The starting design was a 92-residue helical minibinder, set against the probable chemoreceptor glutamine deamidase CheD from a Thermoprotei archaeon. Every structure and binding effect here was inferred by computation, and none was observed in the lab.

The target: MKQYLKLRRLTNSVEINEVRRGSVVVGIGGYAIDKSPTKIATWALGSCVAIIFYDPYTSTGTLAHSLLPRPLRGVDLPTKYVSTAIPYLLRKFKALGIPPRRLQSALIGGANILQLDNGPNIGRSNVDKARLLLKKLSIPIVAIDVGGTSGRNVVLDLSTGTVYVWYTRSTFTAFSHRFKR

The starting binder: MKKFFKSLIETLSKLLKELDELEKRTKDPKKAKKAIKLKRFIAIMIFLIRNANSHGEDILFEAALAVIEKAKQTIAQFEMEEEEEREERRRR

Here is the predicted structure of the unmutated complex.
């Protein structure tokens, strides 16, 4: 049976707890690559974007937690920046014998959480950079849950090819009210 | 870049309050120590932003974003663990 990448948004706390248990958690600028039946997770995506690649033939996938669209100075971690993360991850898949043409992608996050006065929308910039590069590389984006003002939690379940997304509980909503109060 | 610093300080200050609340309500000493450590990092970040000159503003901006994201991730993890603990108690 061929598994394709798909997205489910969750709101039920029992299901959320079941989905998050046993996940390998990646932090800011980090990533993991693994095979079924691993679950890879990242928490509290604000303006950051999670970049997911999935090979439905081997059930191999990655989740990277990127902070900025491109480096401001040097590159300390390739997956910290969208512009360096995507080519870096593709090289990792090639080393595993997985050609880029087999990959499906998903983009999660990129919210306007910080709401910088007259400043850049970092979330939109991260998403725009990712879309541009993936289009140039002919890698389909088959699941998208981006933008808005809500933070996101993400679990990639490699056993089913499912990307689970649910909103963070309260912290980011409180920040969005600063200019109204 | 100085106009963005006000918004960063406001965000960092709110995260301090949230971490303080988590520190006070948790019964796990490891979580309390992690909250205290993050509060110290945030306080240092606020001090550096308030005292920033025109040089190094890009470095401070990137560092502040990373601290904000780390604090949010830590808060989210603690809150999900609290919900899981409540769920486990209901099953007993």
């Amino acid at each position: 049976m061929k598994q394709y990448l798909k997205l489910r948004r969750l709101t039920n706390s029992v299901e959320i707890n079941e989905v998050r248990r046993g996940s390998v958690v990646v932090g800011i600028g980090g990533y993991a690559i693994d095979k079924s039946p691993t679950k890879i997770a990242t928490w509290a995506l604000g303006s950051c974007v999670a970049i997911i690649f999935y090979d439905p033939y081997t059930s191999t996938g990655t989740l990277a937690h990127s902070l900025l669209p491109r480096p401001l100075r040097g590159v300390d971690l390739p997956t910290k920046y969208v512009s360096t993360a995507i080519p870096y991850l593709l090289r990792k898949f090639k080393a595993l014998g997985i050609p880029p043409r087999r990959l499906q992608s998903a983009l999660i996050g990129g919210a306007n959480i910080l709401q910088l006065d007259n400043g850049p929308n970092i979330g939109r910039s991260n998403v725009d950079k990712a879309r541009l590069l993936l289009k140039k590389l002919s890698i389909p984006i088959v699941a998208i849950d981006v933008g808005g003002t809500s933070g996101r939690n993400v679990v990639l379940d490699l056993s089913t090819g499912t990307v689970y997304v649910w909103y963070t509980r309260s912290t980011f909503t409180a920040f969005s009210h600063r200019f109204k109060r | 870049m100085k106009k963005f610093f006000k918004s960063l300080i406001e965000t960092l200050s709110k995260l301090l309050k949230e971490l303080d609340e988590l520190e006070k309500r948790t019964k796990d000493p490891k979580k309390a120590k992690k909250a205290i450590k993050l509060k110290r990092f945030i306080a240092i970040m606020i001090f550096l932003i308030r005292n920033a000159n025109s040089h190094g503003e890009d470095i401070l901006f990137e560092a502040a974003l990373a601290v904000i994201e780390k604090a949010k991730q830590t808060i989210a993890q603690f809150e999900m663990e609290e919900e899981e603990e409540r769920e486990e108690r209901r099953r007993r």

The binder's third helix made most of the contact, running from target R73 and L68, past W43, to R20 and R21. Its first helix rested on the target loop around L114 and L116. Each round swapped binder residues in the baseline, the best design up to that point.

Round one made the swap M80I, where the methionine had lain against target R20, W43 and W166. The predicted outcome was a decline in binding. Isoleucine kept the first two contacts and its backbone hydrogen-bonded to R20, but it lost W166, while binder E84 lost its salt bridge to target R21. The shorter, branched side chain probably could not reach across both tryptophans. Methionine stayed.

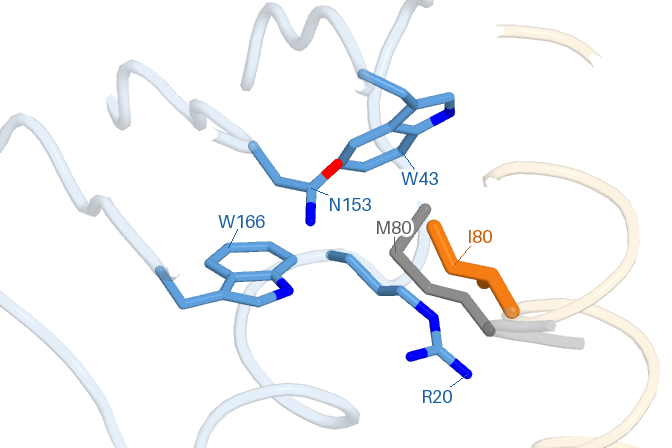
M80I beside target R20, W43, N153 and W166, with the old side chain gray, the new one orange and the target's residues blue. Only one of the repeated predictions is pictured each time, with dashes for its possible hydrogen bonds; a bond that most other predictions lack is treated as absent in the text.

Round two tried E10L/E87A. Binder E10 had no lasting target contact, and E87 only grazed target S13, V14 and N17. The pair rendered the binder neither more nor less potent in the prediction. L10 still found no partner and A87 just brushed N17, so both positions seemed peripheral. The baseline stood.

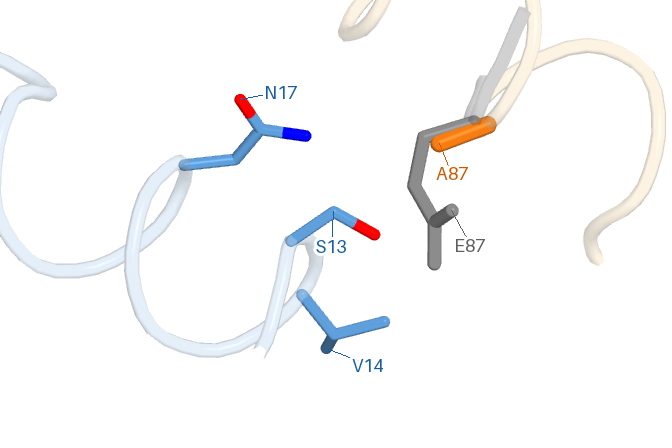
E87A beside target S13, V14 and N17.

Round three brought T11F, at a first-helix threonine that had rested on target L114. Incorporating it boosted predicted affinity. The phenylalanine reached target I113 and F175 as well as L114, and binder D58 picked up a salt bridge to target R73. A large aromatic ring likely covered this greasy patch better than a small polar side chain could. T11F joined the baseline.

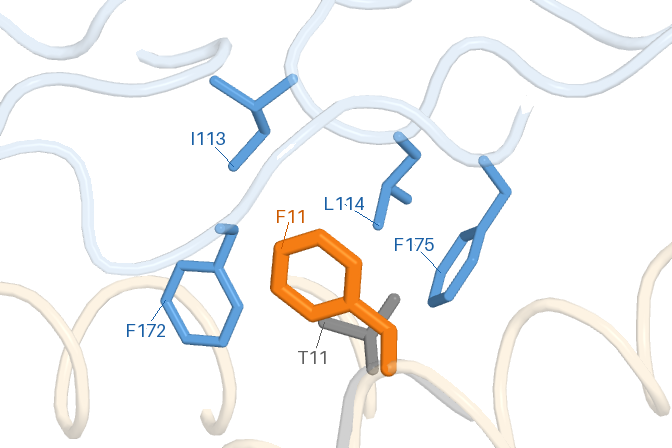
T11F beside target I113, L114, F172 and F175.

Next came I59E/K72M. Binder I59 had leaned on target R73, and K72 on target I113 and F172. On this prediction, the pair made binding stronger. E59 took over the salt bridge to R73 from binder D58, while M72 kept the lysine's contacts without bringing a charge into nonpolar surroundings. Binder S7 and E79 also gained hydrogen bonds to the target backbone. Either swap could have helped, and both were carried forward.

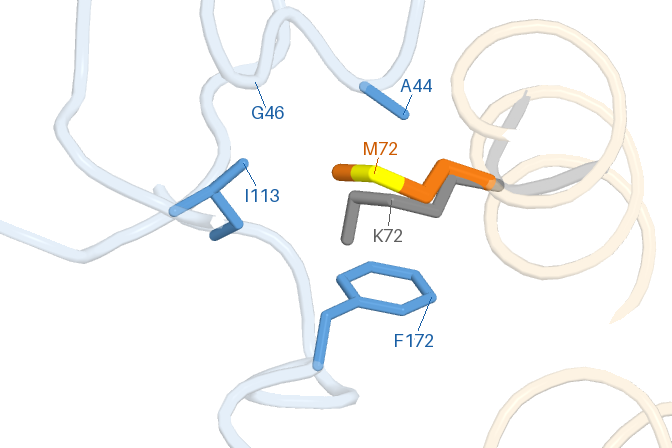
K72M beside target A44, G46, I113 and F172.

Round five combined K14Y/I68F/A76E/E87D. Binder K14 had brushed target T173, I68 had sat on L114, A76 had lightly met A44, N153 and T168, and E87 had touched V14 and hydrogen-bonded to N17. The computed outcome was a large decline. Yet contacts were added: Y14 reached target F175 and R178, and E76 hydrogen-bonded to N153 and the R169 backbone. F68 kept L114, and D87 kept N17. Perhaps a charged glutamate was costly in the alanine's small space, or the new rings shifted the first helix, since binder S7 and F11 lost contacts. No single swap could be blamed, and all were dropped.

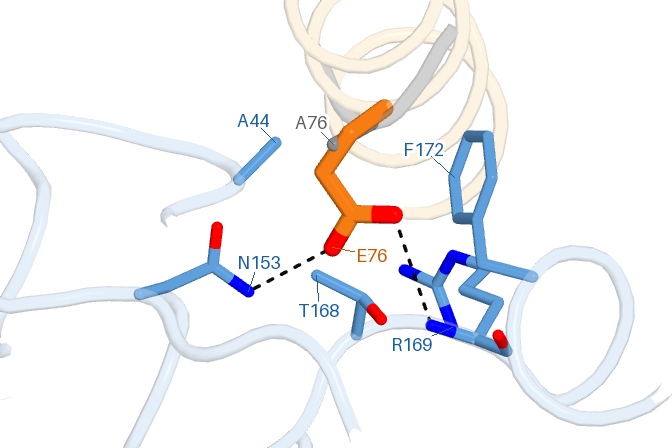
A76E beside target A44, N153, T168, R169 and F172.

Round six tried E62Q/E83L. Binder E62 had touched target L68, formed a salt bridge with K80 and hydrogen-bonded to Y81, while E83 had touched target S13 and paired with R169. These swaps rendered the binder less potent in the model. Q62 lay on target L68 and L72, and L83 kept only S13. Both salt bridges were gone, as was binder S7's hold on the target loop, leaving open which loss mattered. The baseline held.

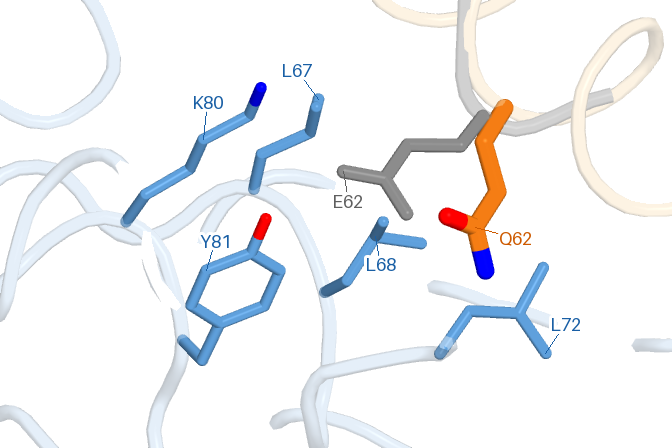
E62Q beside target L67, L68, L72, K80 and Y81.

Then came F4S/L8H/K14R/E69N. Binder F4 had covered target L116, G119 and P120, L8 had touched L116, and K14 had grazed T173. Binder E69 had lain against target I28 and C48, hydrogen-bonding to the G46 and S47 backbone and the S47 side chain. Incorporating the four reduced predicted affinity. H8 and R14 found target L114 and F175, but S4 lost steady contact and N69 lost the hydrogen bonds. Backbone amides are good partners for a carboxylate, so losing E69 plausibly hurt, as might losing the ring at position 4. None was kept.

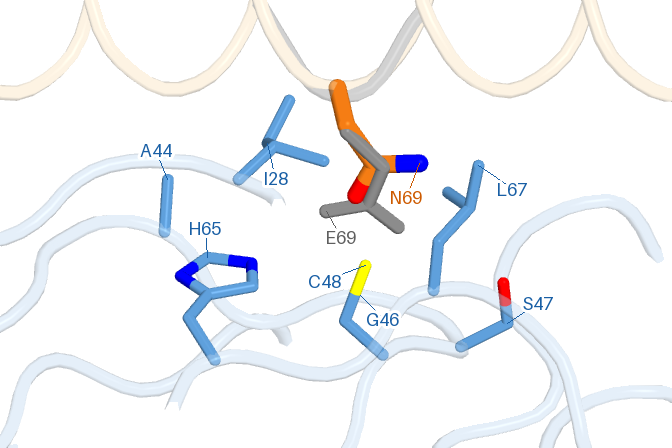
E69N beside target I28, A44, G46, S47, C48, H65 and L67.

Round eight made E62K/E87P. Binder E62 again started against target L68, K80 and Y81, and E87 against V14 and N17. On this prediction, binding became weaker. K62 touched target L68 and L72 and still hydrogen-bonded to Y81, but the salt bridge vanished, and P87 had no steady partner. A positive charge near target K80 may have been unwelcome, and proline may have disturbed the helix. Both were discarded.

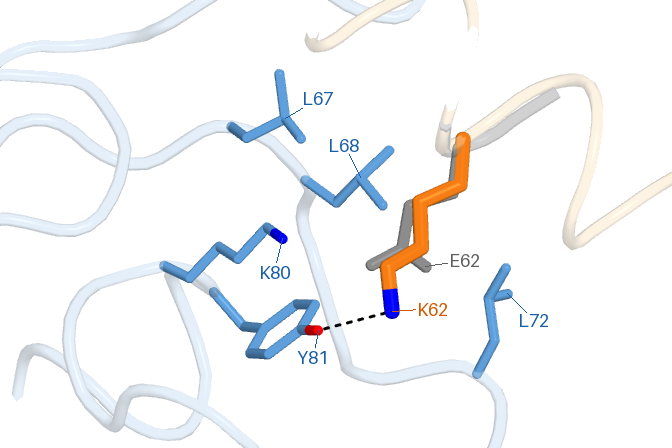
E62K beside target L67, L68, L72, K80 and Y81.

Round nine combined F4Y/S7Q/E18I/E62H. Binder F4 had covered target L116, G119 and P120, and S7 had touched L116 and hydrogen-bonded to the D117 backbone. Binder E18 had skimmed target S170 and F172, and E62 still held K80 and Y81. The predicted outcome was an improvement. Y4 kept the same partners and I18 hardly touched the target, but Q7 hydrogen-bonded to the backbone of Q115 and D117 and to the D117 side chain. Its longer reach was a plausible contributor, though the credit could not be divided. H62 settled on target L68 and L72, so the K80 salt bridge appeared dispensable. All four entered the baseline.

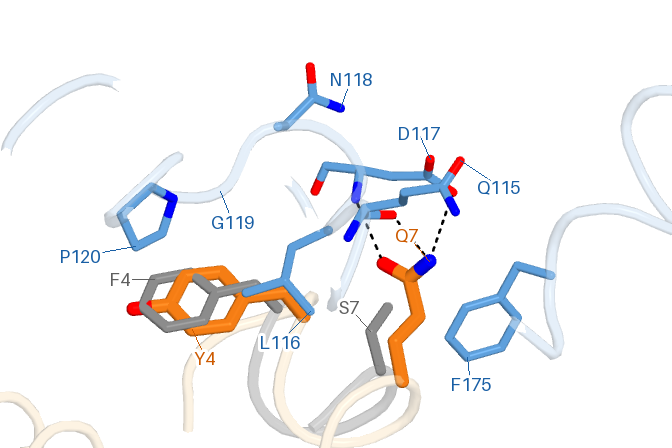
F4Y and S7Q beside target Q115, L116, D117, N118, G119, P120 and F175.

Round ten tried L8A/M72L/Q73K/E83L. Binder L8 had brushed target L114 and L116, and M72 had rested on I113 and F172. Binder Q73 had touched target W43 and hydrogen-bonded to the V26 backbone, and E83 had bonded to S13 and R169. The set rendered the binder less potent, as modelled. All four new side chains made only glancing contact, and binder E69 lost target I28 and a hydrogen bond to the C48 backbone. The cost may have been spread along the third helix, and the baseline stayed.

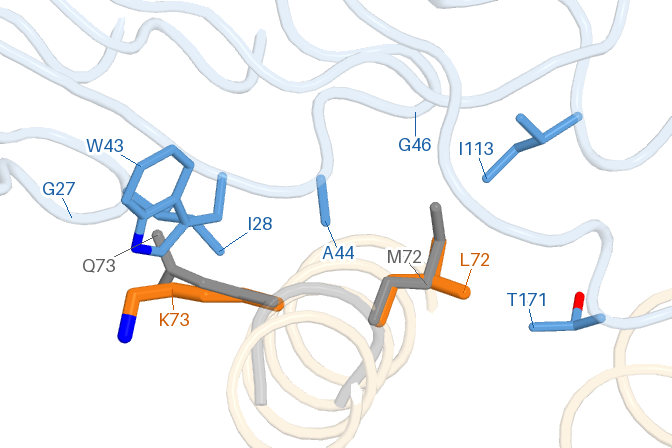
Q73K and M72L beside target G27, I28, W43, A44, G46, I113 and T171.

Next was E84Q/R86D. Binder E84 had touched target N17 and formed salt bridges with R20 and R21, while R86 had sat near the like charge of target R169. Incorporating the pair did not appreciably alter predicted affinity. Q84 kept N17 and hydrogen-bonded to R20, and D86 found no steady partner. Lost attraction and relieved repulsion may have cancelled, or these charges may have mattered little. Neither swap was adopted.

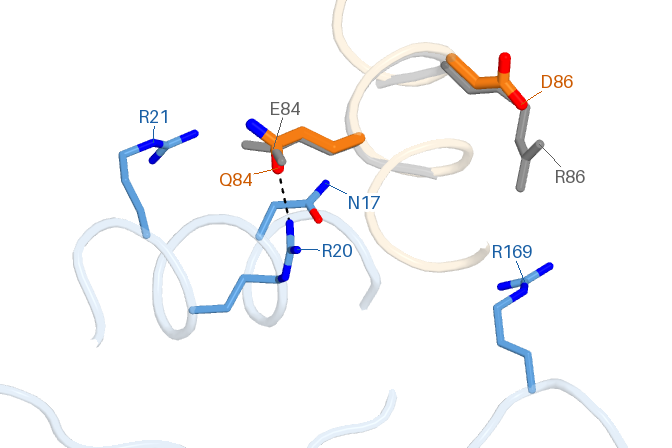
E84Q and R86D beside target N17, R20, R21 and R169.

Round twelve made Q7L, where the glutamine had hydrogen-bonded to target Q115 and D117 and lain against L116. On this prediction, the swap made binding weaker. Leucine kept only L116, and although binder Y4 gained hydrogen bonds to the target backbone, F11, I68 and E69 each lost a contact. This lone swap suggested that the loop's polar groups needed a hydrogen-bonding partner at position 7. Glutamine remained.

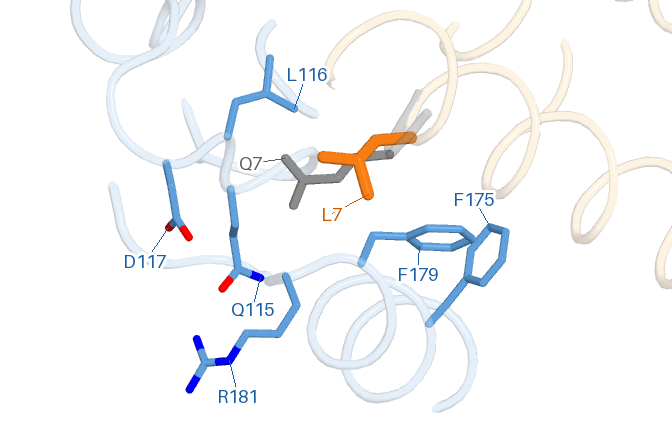
Q7L beside target Q115, L116, D117, F175, F179 and R181.

Round thirteen tried E88A, at a glutamate that had only grazed target R21. The computed outcome was essentially no change. Alanine made no lasting contact, and there had probably been little to lose. The baseline was retained.

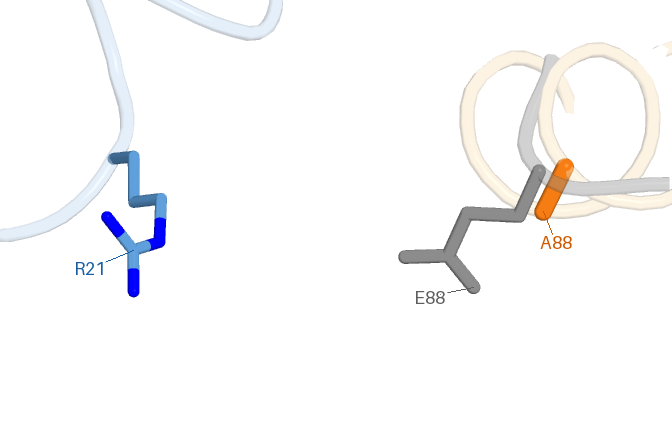
E88A beside target R21.

Then came E87Q, where the glutamate had hydrogen-bonded to target S13. It left the binder about equally potent in the prediction. Glutamine bonded to both S13 and N17 and touched V14, but such bonds at the rim may merely have replaced bonds to water. The swap was not kept.

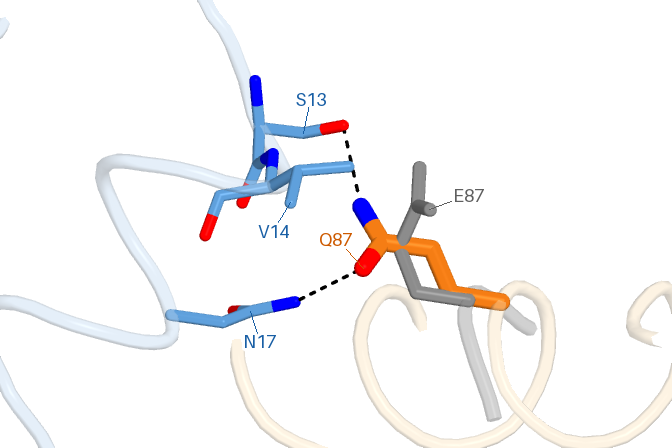
E87Q beside target S13, V14 and N17.

Round fifteen paired Y4F/Q73H. Binder Y4 had covered target L116, G119 and P120, and Q73 had touched W43 and bonded to the V26 backbone. Incorporating them left predicted affinity much the same. F4 kept the tyrosine's partners, suggesting the hydroxyl added little. H73 preserved the glutamine's contacts and added target G27, I28 and a bond to the W43 backbone, without evident benefit. The baseline was unchanged.

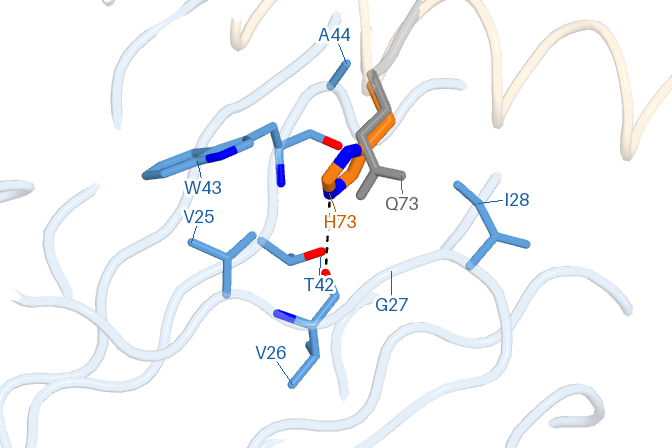
Q73H beside target V25, V26, G27, I28, T42, W43 and A44.

The best design was therefore the one from round nine, carrying F4Y/S7Q/T11F/E18I/I59E/E62H/K72M. It was predicted to bind far better than the start, with a confidently modelled interface.

Its sequence: MKKYFKQLIEFLSKLLKILDELEKRTKDPKKAKKAIKLKRFIAIMIFLIRNANSHGEDELFHAALAVIEKAMQTIAQFEMEEEEEREERRRR

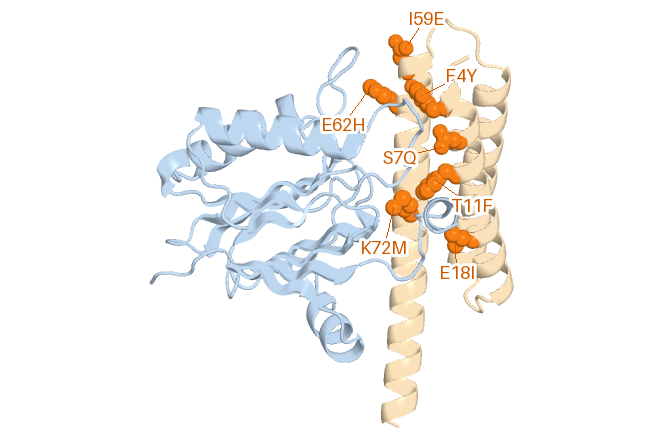
The whole final complex, with the target pale blue, the binder pale orange and the side chains that differ from the start as orange spheres.

So what did this target want? The predictions favored an aromatic ring at binder position 11 against target I113 and L114, a hydrogen-bonding glutamine at 7 against Q115 and D117, and a long, flexible methionine at 80 across W43 and W166. Single swaps supported those three. Grouped swaps pointed less firmly to an aromatic at binder position 4, glutamate at 59 for target R73, glutamate at 69 for the G46 to C48 loop, methionine at 72, glutamine or histidine at 73, and glutamate at 83 for target R169. Histidine served at binder position 62, while 10, 84 and 86 to 88 looked fairly tolerant.

The predictions argued against leucine at binder position 7 and isoleucine at 80, and more tentatively against lysine at 62 or 73, a bulky charge at 76 and proline at 87. They favored matching each patch's shape and chemistry over simply adding contacts.